# Shaping a minibinder to an HxlR-type helix-turn-helix protein

A proline at the start of a helix is the landmark of this site on a bacterial HTH hxlR-type domain-containing protein. Nonpolar side chains lie beside its ring, and the neighbouring strands display a tyrosine among charged residues. The starting design, a helical minibinder of 82 residues, lays its first two helices across both areas.

Target sequence: MYERKIPVDLDCPLRLTISLLNSKWKSCILDELRHKPLRPSELHKLFPEATPRVLDMQLKELVIDGLVDKTIYPELPPRSEYAITPLGMTLIPIIDAMIEWGERNKTLFKAKFGRSACDGVGD

Starting binder sequence: SRRRLRGEQELIALFEELSNAFKKRAAKKYSKELEREFKATTARVLDIMFLIADPKSDEEETAKLVEEVKQQMRDLIAKIRQ

Modelled complex:
Amino acid sequence: MYERKIPVDLDCPLRLTISLLNSKWKSCILDELRHKPLRPSELHKLFPEATPRVLDMQLKELVIDGLVDKTIYPELPPRSEYAITPLGMTLIPIIDAMIEWGERNKTLFKAKFGRSACDGVGD
Amino acid sequence: SRRRLRGEQELIALFEELSNAFKKRAAKKYSKELEREFKATTARVLDIMFLIADPKSDEEETAKLVEEVKQQMRDLIAKIRQ
């Protein structure tokens, strides 16, 4: 008895990278945070189509994954800020490539997908 | 390049240590001055991460900046822990 092929490795680098960004808002959140730290209220204003619950969940996942830091400053009332981490910054070239591809090809897909989500990146 | 990847990984690791030290200190005794220093250091680290990713950047100058900001982070970690 022997196995004819080695099982597929669960650590596919492509699937790993996709899973970190595979949501409606995570890549857009990182793109906004590349410039400066933002408070939760500022992020909610930037993504009005996202419910606060969904946006906060995706922010929490980005924090758990080490791509975003949340810092609570003990003022009265406490002040929270989200900031991209150096690890999160390494994904920015990938996000830039996705934006460039989207800009290059958006006319082809214009009627298909409408004008929502992340469109603010392209202006 | 392998030199750029090593510099990237070293900055990521050291920043994680700095960030954890700052958060631990802030939970015990918050300092506006330390927050200001932490934010300024973070901004510089992120600028250098951008340079590492840019193929047009000067490799030797970028490597020098990496070593400078690593030392800046070590100094701030030590200050936070005192």
């Amino acid at each position: 008895m022997y196995e004819r092929k080695i099982p597929v490795d669960l650590d596919c680098p492509l699937r790993l990278t996709i899973s970190l960004l595979n949501s409606k808002w995570k890549s857009c959140i990182l793109d906004e945070l590349r410039h400066k730290p933002l408070r939760p209220s500022e992020l909610h204003k930037l993504f009005p189509e996202a419910t606060p619950r969904v946006l906060d969940m995706q922010l929490k996942e980005l924090v758990i994954d080490g791509l975003v830091d949340k810092t609570i400053y003990p003022e009265l009332p406490p002040r929270s800020e989200y900031a991209i981490t150096p690890l999160g910054m390494t994904l920015i070239p990938i996000i830039d490539a996705m934006i460039e591809w989207g800009e290059r090809n958006k006319t082809l897909f214009k009627a298909k997908f409408g004008r929502s989500a992340c469109d603010g990146v392209g202006d | 390049s392998r030199r750029r990847l090593r510099g990237e990984q070293e900055l990521i690791a050291l920043f994680e240590e700095l960030s954890n030290a700052f958060k631990k200190r802030a939970a015990k005794k918050y300092s506006k001055e330390l927050e200001r220093e932490f934010k300024a250091t973070t901004a510089r680290v992120l600028d250098i991460m951008f340079l590492i990713a840019d193929p047009k950047s000067d490799e030797e100058e970028t490597a020098k900046l990496v070593e400078e900001v690593k030392q800046q982070m070590r100094d701030l970690i030590a200050k936070i822990r005192q």

Every structure and outcome here comes from a predictive model, and none has been measured. Each variant is built on the best design so far and compared with it.

## The helix that carries target Pro86

The first variant combines F15W and A53L. Binder Phe15, in helix 1, rests on target Pro86, while binder Ala53, in helix 2, only grazes target Pro93. The calculation strongly favors the pair, and both substitutions are carried forward.

The tryptophan spreads over target Asp69, Thr85 and Pro86, and the leucine reaches target Met89, Thr90 and Pro93. Binder Ser19 loses its hydrogen bond to target Asp69. Burying more surface probably outweighs that loss, though the contributions of the two substitutions cannot be separated.

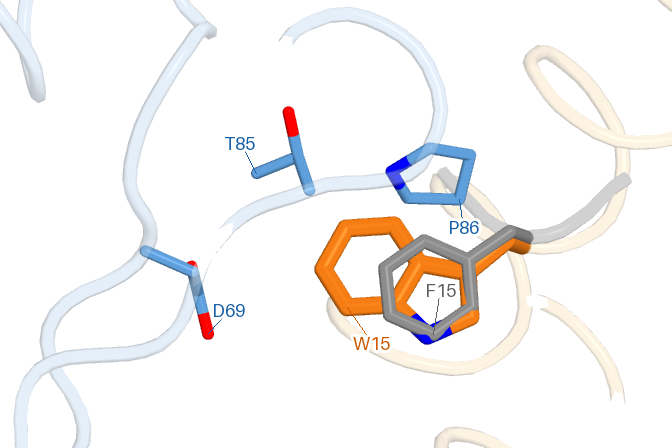
F15W beside target Asp69, Thr85 and Pro86, with the old side chain in gray, the new one in orange and target residues in blue. These views use one predicted model apiece and draw its polar contacts as dashes; only those that persist from model to model count as bonds in the text.

Next come I12F and W15H, a turn apart on helix 1. Binder Ile12 lies against target Pro86 and Leu87, and binder Trp15 covers target Asp69, Thr85 and Pro86. This variant is disfavored and set aside. The phenylalanine reaches target Thr90 as binder Glu8 loses touch with it, and the histidine keeps only target Pro86. Either crowding at position 12 or reduced coverage at position 15 could be responsible.

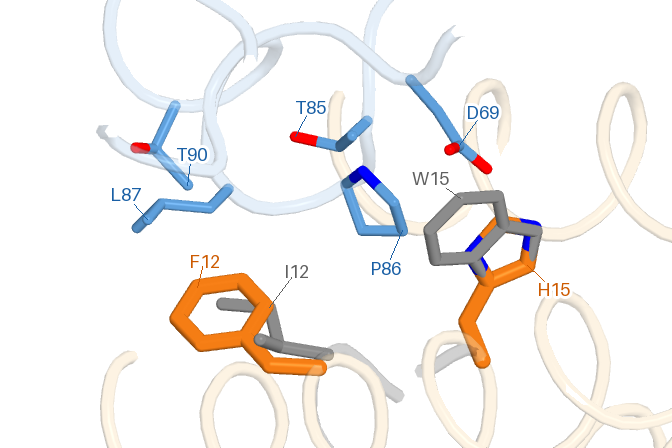
I12F and W15H with target Asp69, Thr85, Pro86, Leu87 and Thr90.

On helix 2, V45L enlarges a valine that touches target Pro86, and F50R replaces a phenylalanine that skims target Arg34, Met89 and Ile92. The calculation has no real preference, so neither is kept. The leucine meets the same proline, and the arginine leans on target Met89. Both positions seem to allow some latitude.

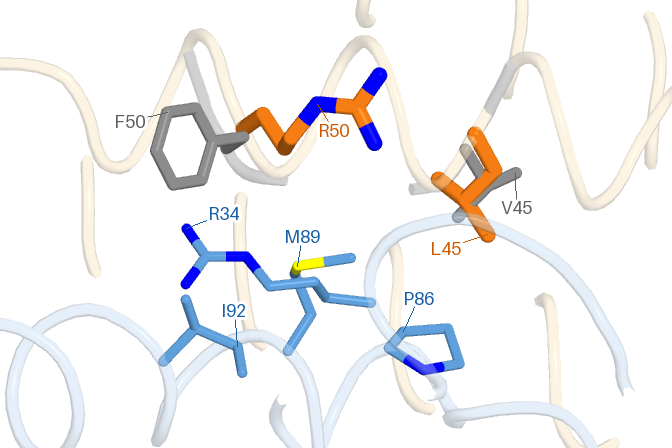
F50R and V45L with target Arg34, Pro86, Met89 and Ile92.

I12F is then paired with M49I. Binder Ile12 contacts target Pro86 and Leu87, and binder Met49 contacts target Pro86 and Met89. The result is strongly disfavored, and the binder cannot be placed reliably enough to read its contacts. Isoleucine branches close to the backbone and may fit poorly where a flexible methionine lies, but the added ring at position 12 could also contribute.

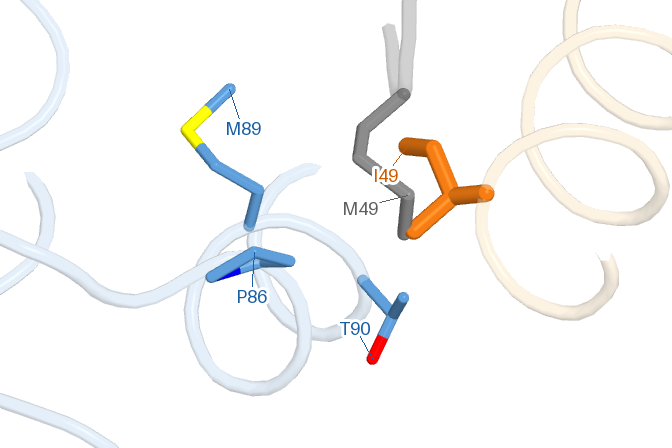
M49I with target Pro86, Met89 and Thr90.

## The strands around target Tyr73 and Ile84

Y30V and E35W alter the other end of the interface. Binder Tyr30, in a loop, sits against target Pro74, while binder Glu35 touches target Tyr73 and forms a salt bridge with target Arg79. The calculation strongly disfavors this variant and yields no dependable arrangement of the complex. Valine may be too short to stand in for the loop's ring, or tryptophan too bulky for the space beside the target tyrosine.

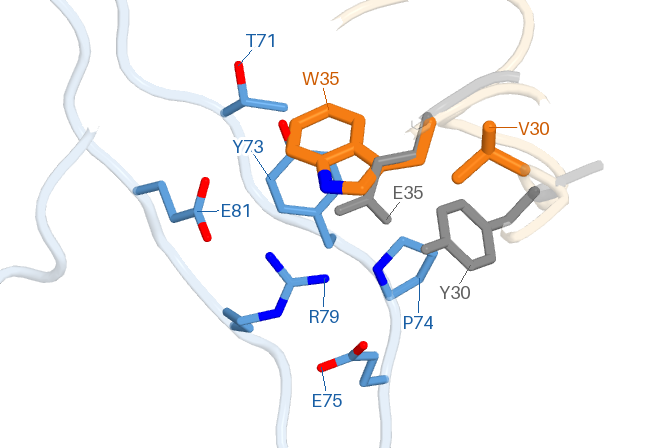
E35W and Y30V laid onto the earlier design's pose, near target Tyr73, Pro74, Glu75 and Arg79.

Another variant introduces tyrosines through K23Y and L46Y. Binder Lys23 pairs with target Asp69, hydrogen-bonds to the backbone of target Lys70 and touches target Thr71. Binder Leu46 nestles among target Ile84, Pro86 and Met89. The combination is heavily disfavored, with no trustworthy docking. Tyrosine cannot supply the lysine's positive charge, a plausible cause, although the larger side chain at position 46 may add to the cost.

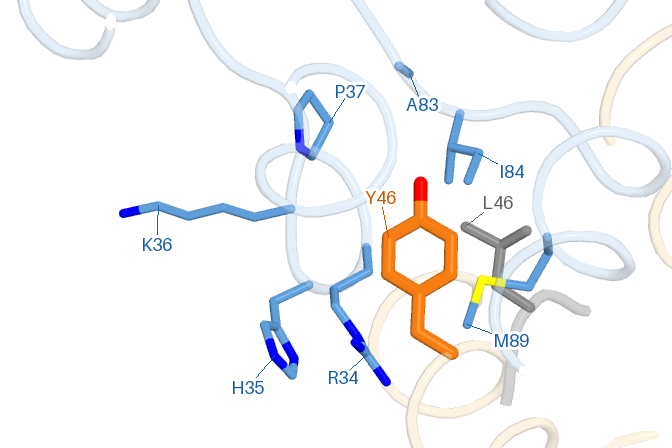
L46Y among target residues including Arg34, His35, Ile84 and Met89.

S19N and E35D are chemically conservative. Binder Ser19 is just within reach of target Asp69, and binder Glu35 engages target Tyr73 and Arg79. This pair is strongly disfavored by the calculation, leaving the binder's position uncertain. Asparagine and aspartate are both relatively poor helix formers, and the altered side-chain lengths may fit badly, but there are no reliable contacts to test either idea.

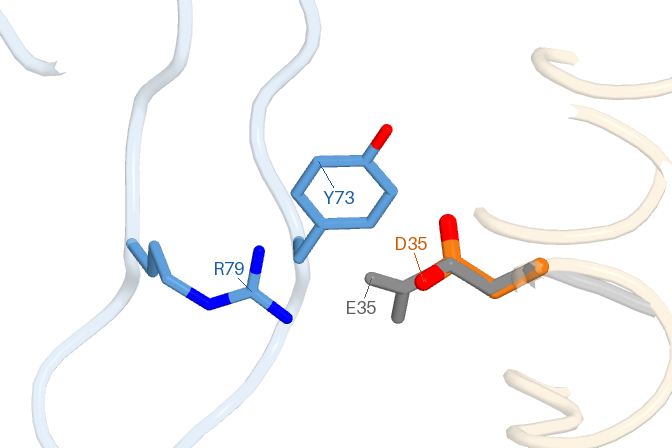
E35D laid onto the earlier design's pose, with target Tyr73 and Arg79.

E8K reverses the charge of a binder residue lying on target Thr90, and L46I reshapes the one touching target Ile84, Pro86 and Met89. The variant comes out about level and is not adopted. The lysine scarcely reaches target Thr90, and the isoleucine loses target Ile84. Elsewhere, binder Ser19 regains its hydrogen bond while binder Lys23 loses its bond to the target backbone, so gains and losses may roughly cancel.

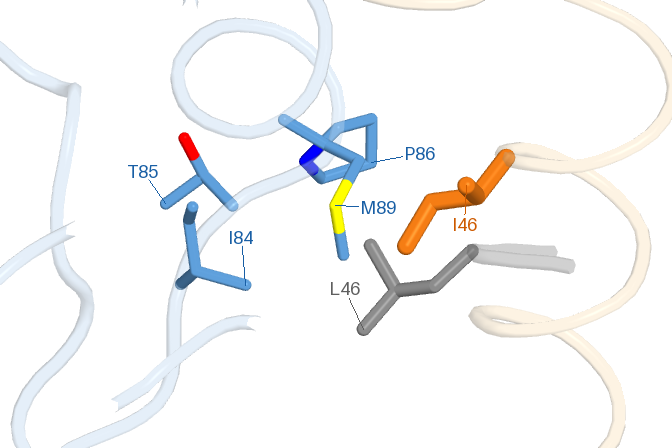
L46I with target Ile84, Thr85, Pro86 and Met89.

E8M is tried with K39H. Binder Glu8 touches target Thr90, and binder Lys39 lies along target Tyr73, near target Arg79, forming a salt bridge with target Glu81. The calculation disfavors the variant by a wide margin. The methionine and histidine still touch target Thr90 and Tyr73, respectively, but the salt bridge disappears. Binder Phe22, Lys23 and Lys32 also lose interactions, which suggests a wider disturbance along the target strands.

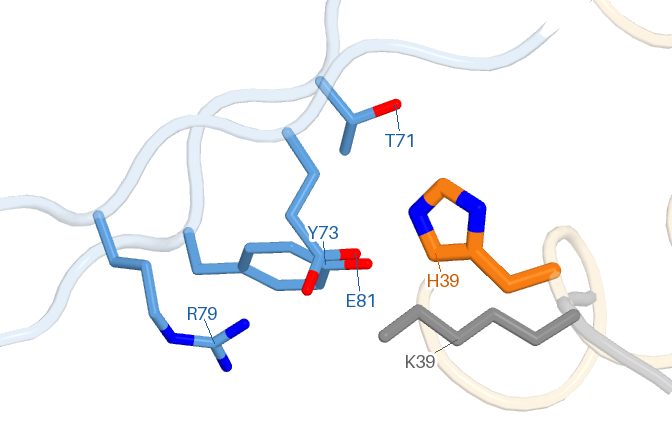
K39H with target Thr71, Tyr73, Arg79 and Glu81.

L46H and F50R sit on successive turns of helix 2. The old leucine contacts target Ile84, Pro86 and Met89, while the old phenylalanine only brushes target Arg34, Met89 and Ile92. Favored by the calculation, this variant becomes the best design so far.

Binder His46 hydrogen-bonds to the backbone of target Ile84 while staying against that residue and target Met89. Binder Arg50 bonds to the backbone of target Arg34 and also touches target Met89, and the bond from binder Ser19 to target Asp69 returns. The likely benefit is that polar groups find backbone partners while much of the packing survives. F50R made little difference alongside V45L, which points to the histidine or to the combination.

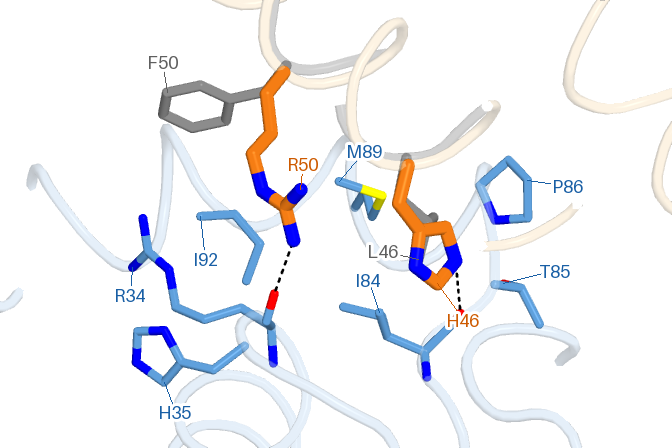
L46H and F50R among target residues including Arg34, Ile84, Pro86 and Met89.

## The two flanks, from target Pro74 to Pro93

K39Y and L53M are made on this new background. Binder Lys39 pairs with target Glu81 close to target Arg79, and binder Leu53 covers target Met89, Thr90 and Pro93. The variant is strongly disfavored. The tyrosine touches and hydrogen-bonds to target Tyr73 but cannot form the salt bridge, and the methionine misses target Thr90. Binder Lys32 also parts from target Glu75. A ring may suit position 39 poorly, with looser packing at position 53 possibly adding to the penalty.

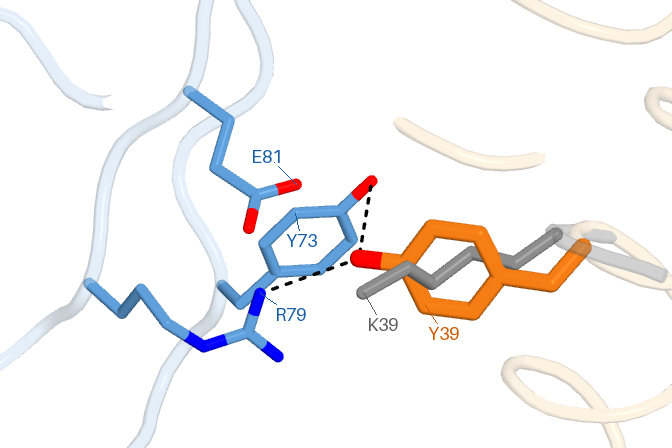
K39Y with target Tyr73, Arg79 and Glu81.

W15L and M49L change side chains that converge on target Pro86. Binder Trp15 also reaches target Asp69 and Thr85, and binder Met49 reaches target Met89. The calculation heavily disfavors the pair and settles on no reliable binding mode. Leucine is hydrophobic too, so shape probably matters at one or both positions: it offers neither a flat ring nor a long, unbranched chain.

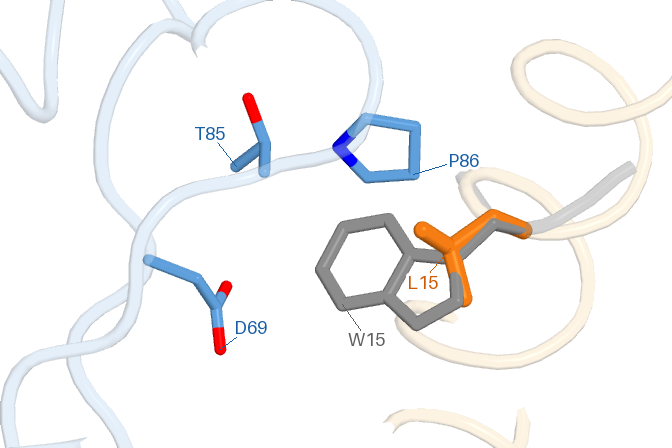
W15L laid onto the earlier design's pose, with target Asp69, Thr85 and Pro86.

Y30H and E35M replace the binder's loop tyrosine, which touches target Pro74, and its glutamate beside target Tyr73 and Arg79. They are neither favored nor disfavored, and the best design so far stands. The histidine hardly meets target Pro74, but the methionine lies across both target Tyr73 and Pro74. Salt bridges from binder positions 32, 35 and 39 all disappear. Evidently these are not indispensable in the model, perhaps because new nonpolar contact compensates.

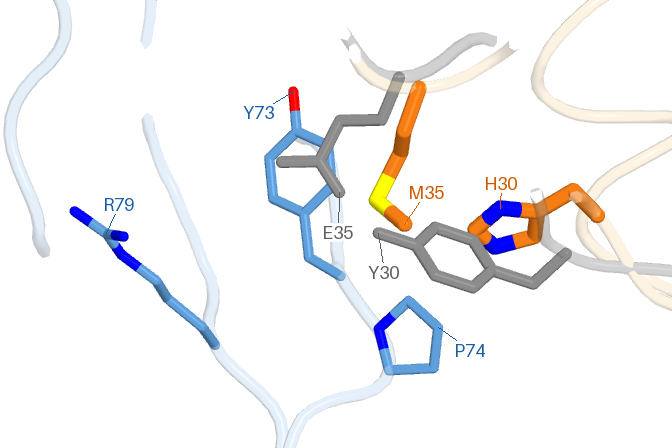
E35M and Y30H with target Tyr73, Pro74 and Arg79.

I12E is combined with V45L. Both original side chains touch target Pro86, and the isoleucine also touches target Leu87. This variant is strongly disfavored by the calculation. Those contacts persist, and the glutamate even adds a hydrogen bond to the backbone of target Leu87, but binder His46 and Arg50 lose target Met89. Since V45L was tolerated earlier, the likelier cause is the cost of pulling a charged group out of water into a nonpolar patch.

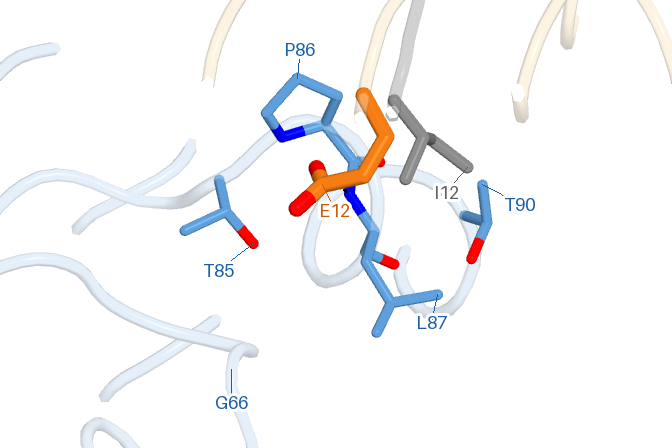
I12E with target Gly66, Thr85, Pro86, Leu87 and Thr90.

## Binder helix 1 and its surroundings

W15V and K23Y both lie near target Asp69. Binder Trp15 touches it along with target Thr85 and Pro86, while binder Lys23 forms a salt bridge to it and bonds to the backbone of target Lys70. The calculation strongly disfavors the change, and no credible placement emerges. Both variants containing K23Y behave this way, which casts suspicion on it, although losing the ring at position 15 could matter as much.

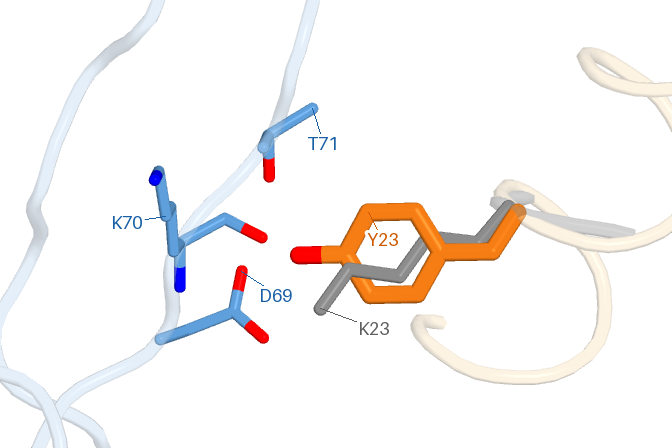
K23Y laid onto the earlier design's pose, with target Asp69, Lys70 and Thr71.

W15H is next paired with A26I. Binder Trp15 spans target Asp69, Thr85 and Pro86, whereas binder Ala26 makes no consistent contact with the target. The calculation favors this variant, and both substitutions join the best design so far.

The histidine touches only target Pro86, but the isoleucine reaches target Tyr73. Binder Tyr30 now also meets that tyrosine and hydrogen-bonds to target Arg79, while binder Lys32 loses target Glu75 and binder Met49 loses target Met89. Fuller enclosure of target Tyr73 is a plausible source of the gain. W15H was disfavored in company with I12F, so its own effect remains unresolved.

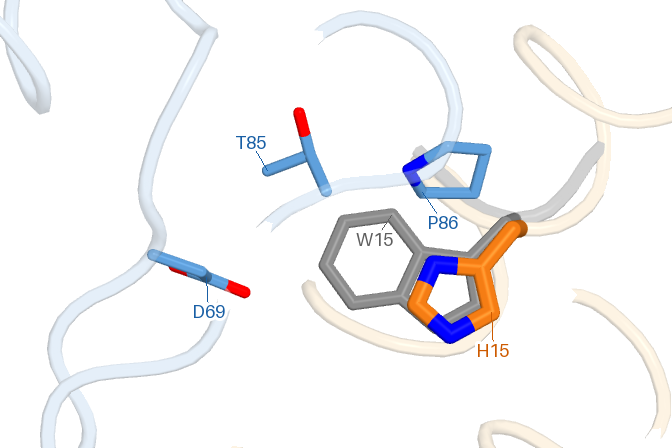
W15H with target Asp69, Thr85 and Pro86.

Y30V and E35Y follow. Binder Tyr30 now contacts target Tyr73, Pro74 and Arg79, and binder Glu35 touches target Tyr73 and pairs with target Arg79. The pair is disfavored by a large margin. The valine retains only target Pro74, and although the new tyrosine meets target Tyr73 and Pro74, neither position bonds to target Arg79. Binder Ile26 also loses target Tyr73. Moving the ring from position 30 to 35 appears to upset the fit around that residue.

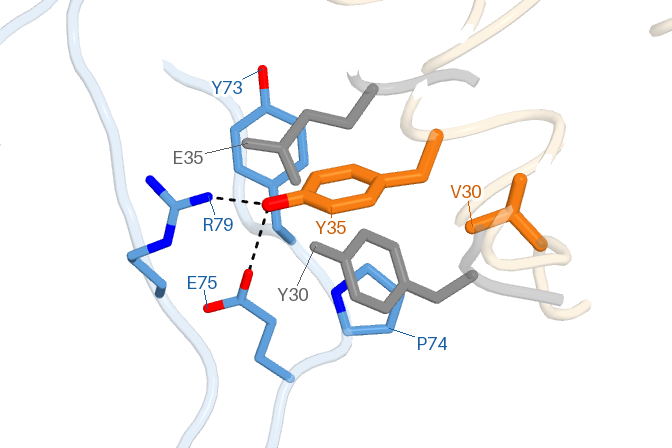
E35Y and Y30V with target Tyr73, Pro74, Glu75 and Arg79.

I12F and H46Y enlarge a side chain on each contacting helix. Binder Ile12 rests on target Pro86 and Leu87, and binder His46 contacts target Ile84 and Met89, bonding to the former's backbone. The calculation disfavors the variant. The tyrosine reproduces the histidine's interactions, so its contacts offer no explanation. The phenylalanine again takes over target Thr90 from binder Glu8, hinting that it is too large here, though it is never tested alone.

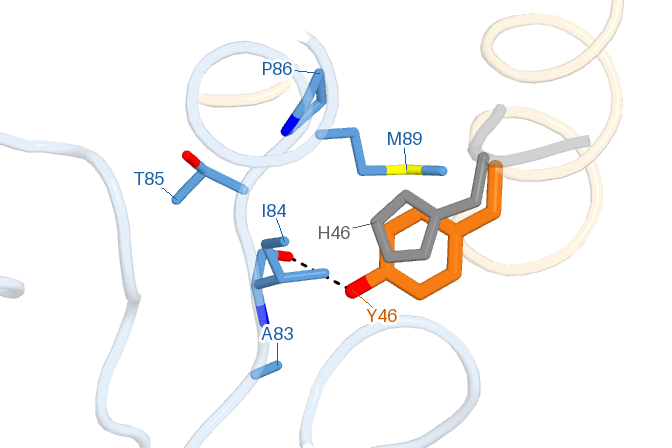
H46Y with target Ala83, Ile84, Thr85, Pro86 and Met89.

Q9L, in helix 1, and A63M, in helix 3, change binder residues that have no lasting contact with the target. The calculation is essentially indifferent, and neither is retained. The new side chains do not engage the target either, which probably explains the lack of effect.

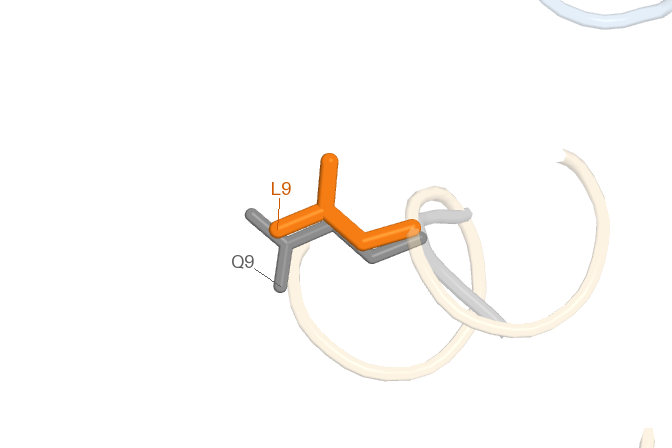
Q9L, with no target residue near enough to be drawn.

## The interface as a whole

The best design overall carries F15H, A26I, L46H, F50R and A53L relative to the start, with position 15 reached by way of tryptophan. The calculation strongly favors it over the starting design and models its interface with confidence.

Final binder sequence: SRRRLRGEQELIALHEELSNAFKKRIAKKYSKELEREFKATTARVHDIMRLILDPKSDEEETAKLVEEVKQQMRDLIAKIRQ

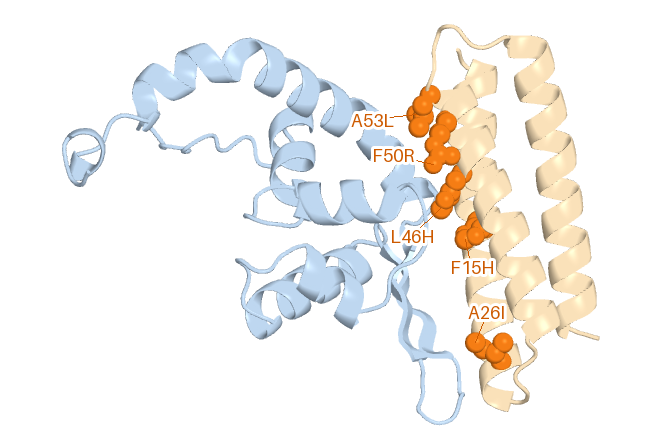
The whole final complex, with the target in pale blue, the binder in pale orange and side chains that differ from the start as orange spheres.

Along the target helix from Pro86 to Pro93, the predictions favor closely fitted, mostly nonpolar binder side chains: isoleucine at 12, a ring at 15, valine or leucine at 45, methionine at 49 and leucine at 53. Beside this patch, they favor binder His46 and Arg50 together, combining packing with hydrogen bonds to the backbone of target Ile84 and Arg34.

On the strands, the predictions favor surrounding target Tyr73 with binder Phe22, Ile26, Tyr30 and a flexible, unbranched residue at 35, such as glutamate. They also favor retaining binder Lys23 and Lys39 opposite target Asp69 and Glu81, with binder Ser19 as a further partner for the aspartate.

Because substitutions come in pairs, the cautions about single positions are inferences. The disfavored variants suggest avoiding phenylalanine or a negative charge at binder position 12, branched aliphatic residues at 15 and 49, valine at 30, and rings at 23, 35 and 39. For predicted binding to this target, a side chain's shape and chemical match appear to matter more than simply adding contact.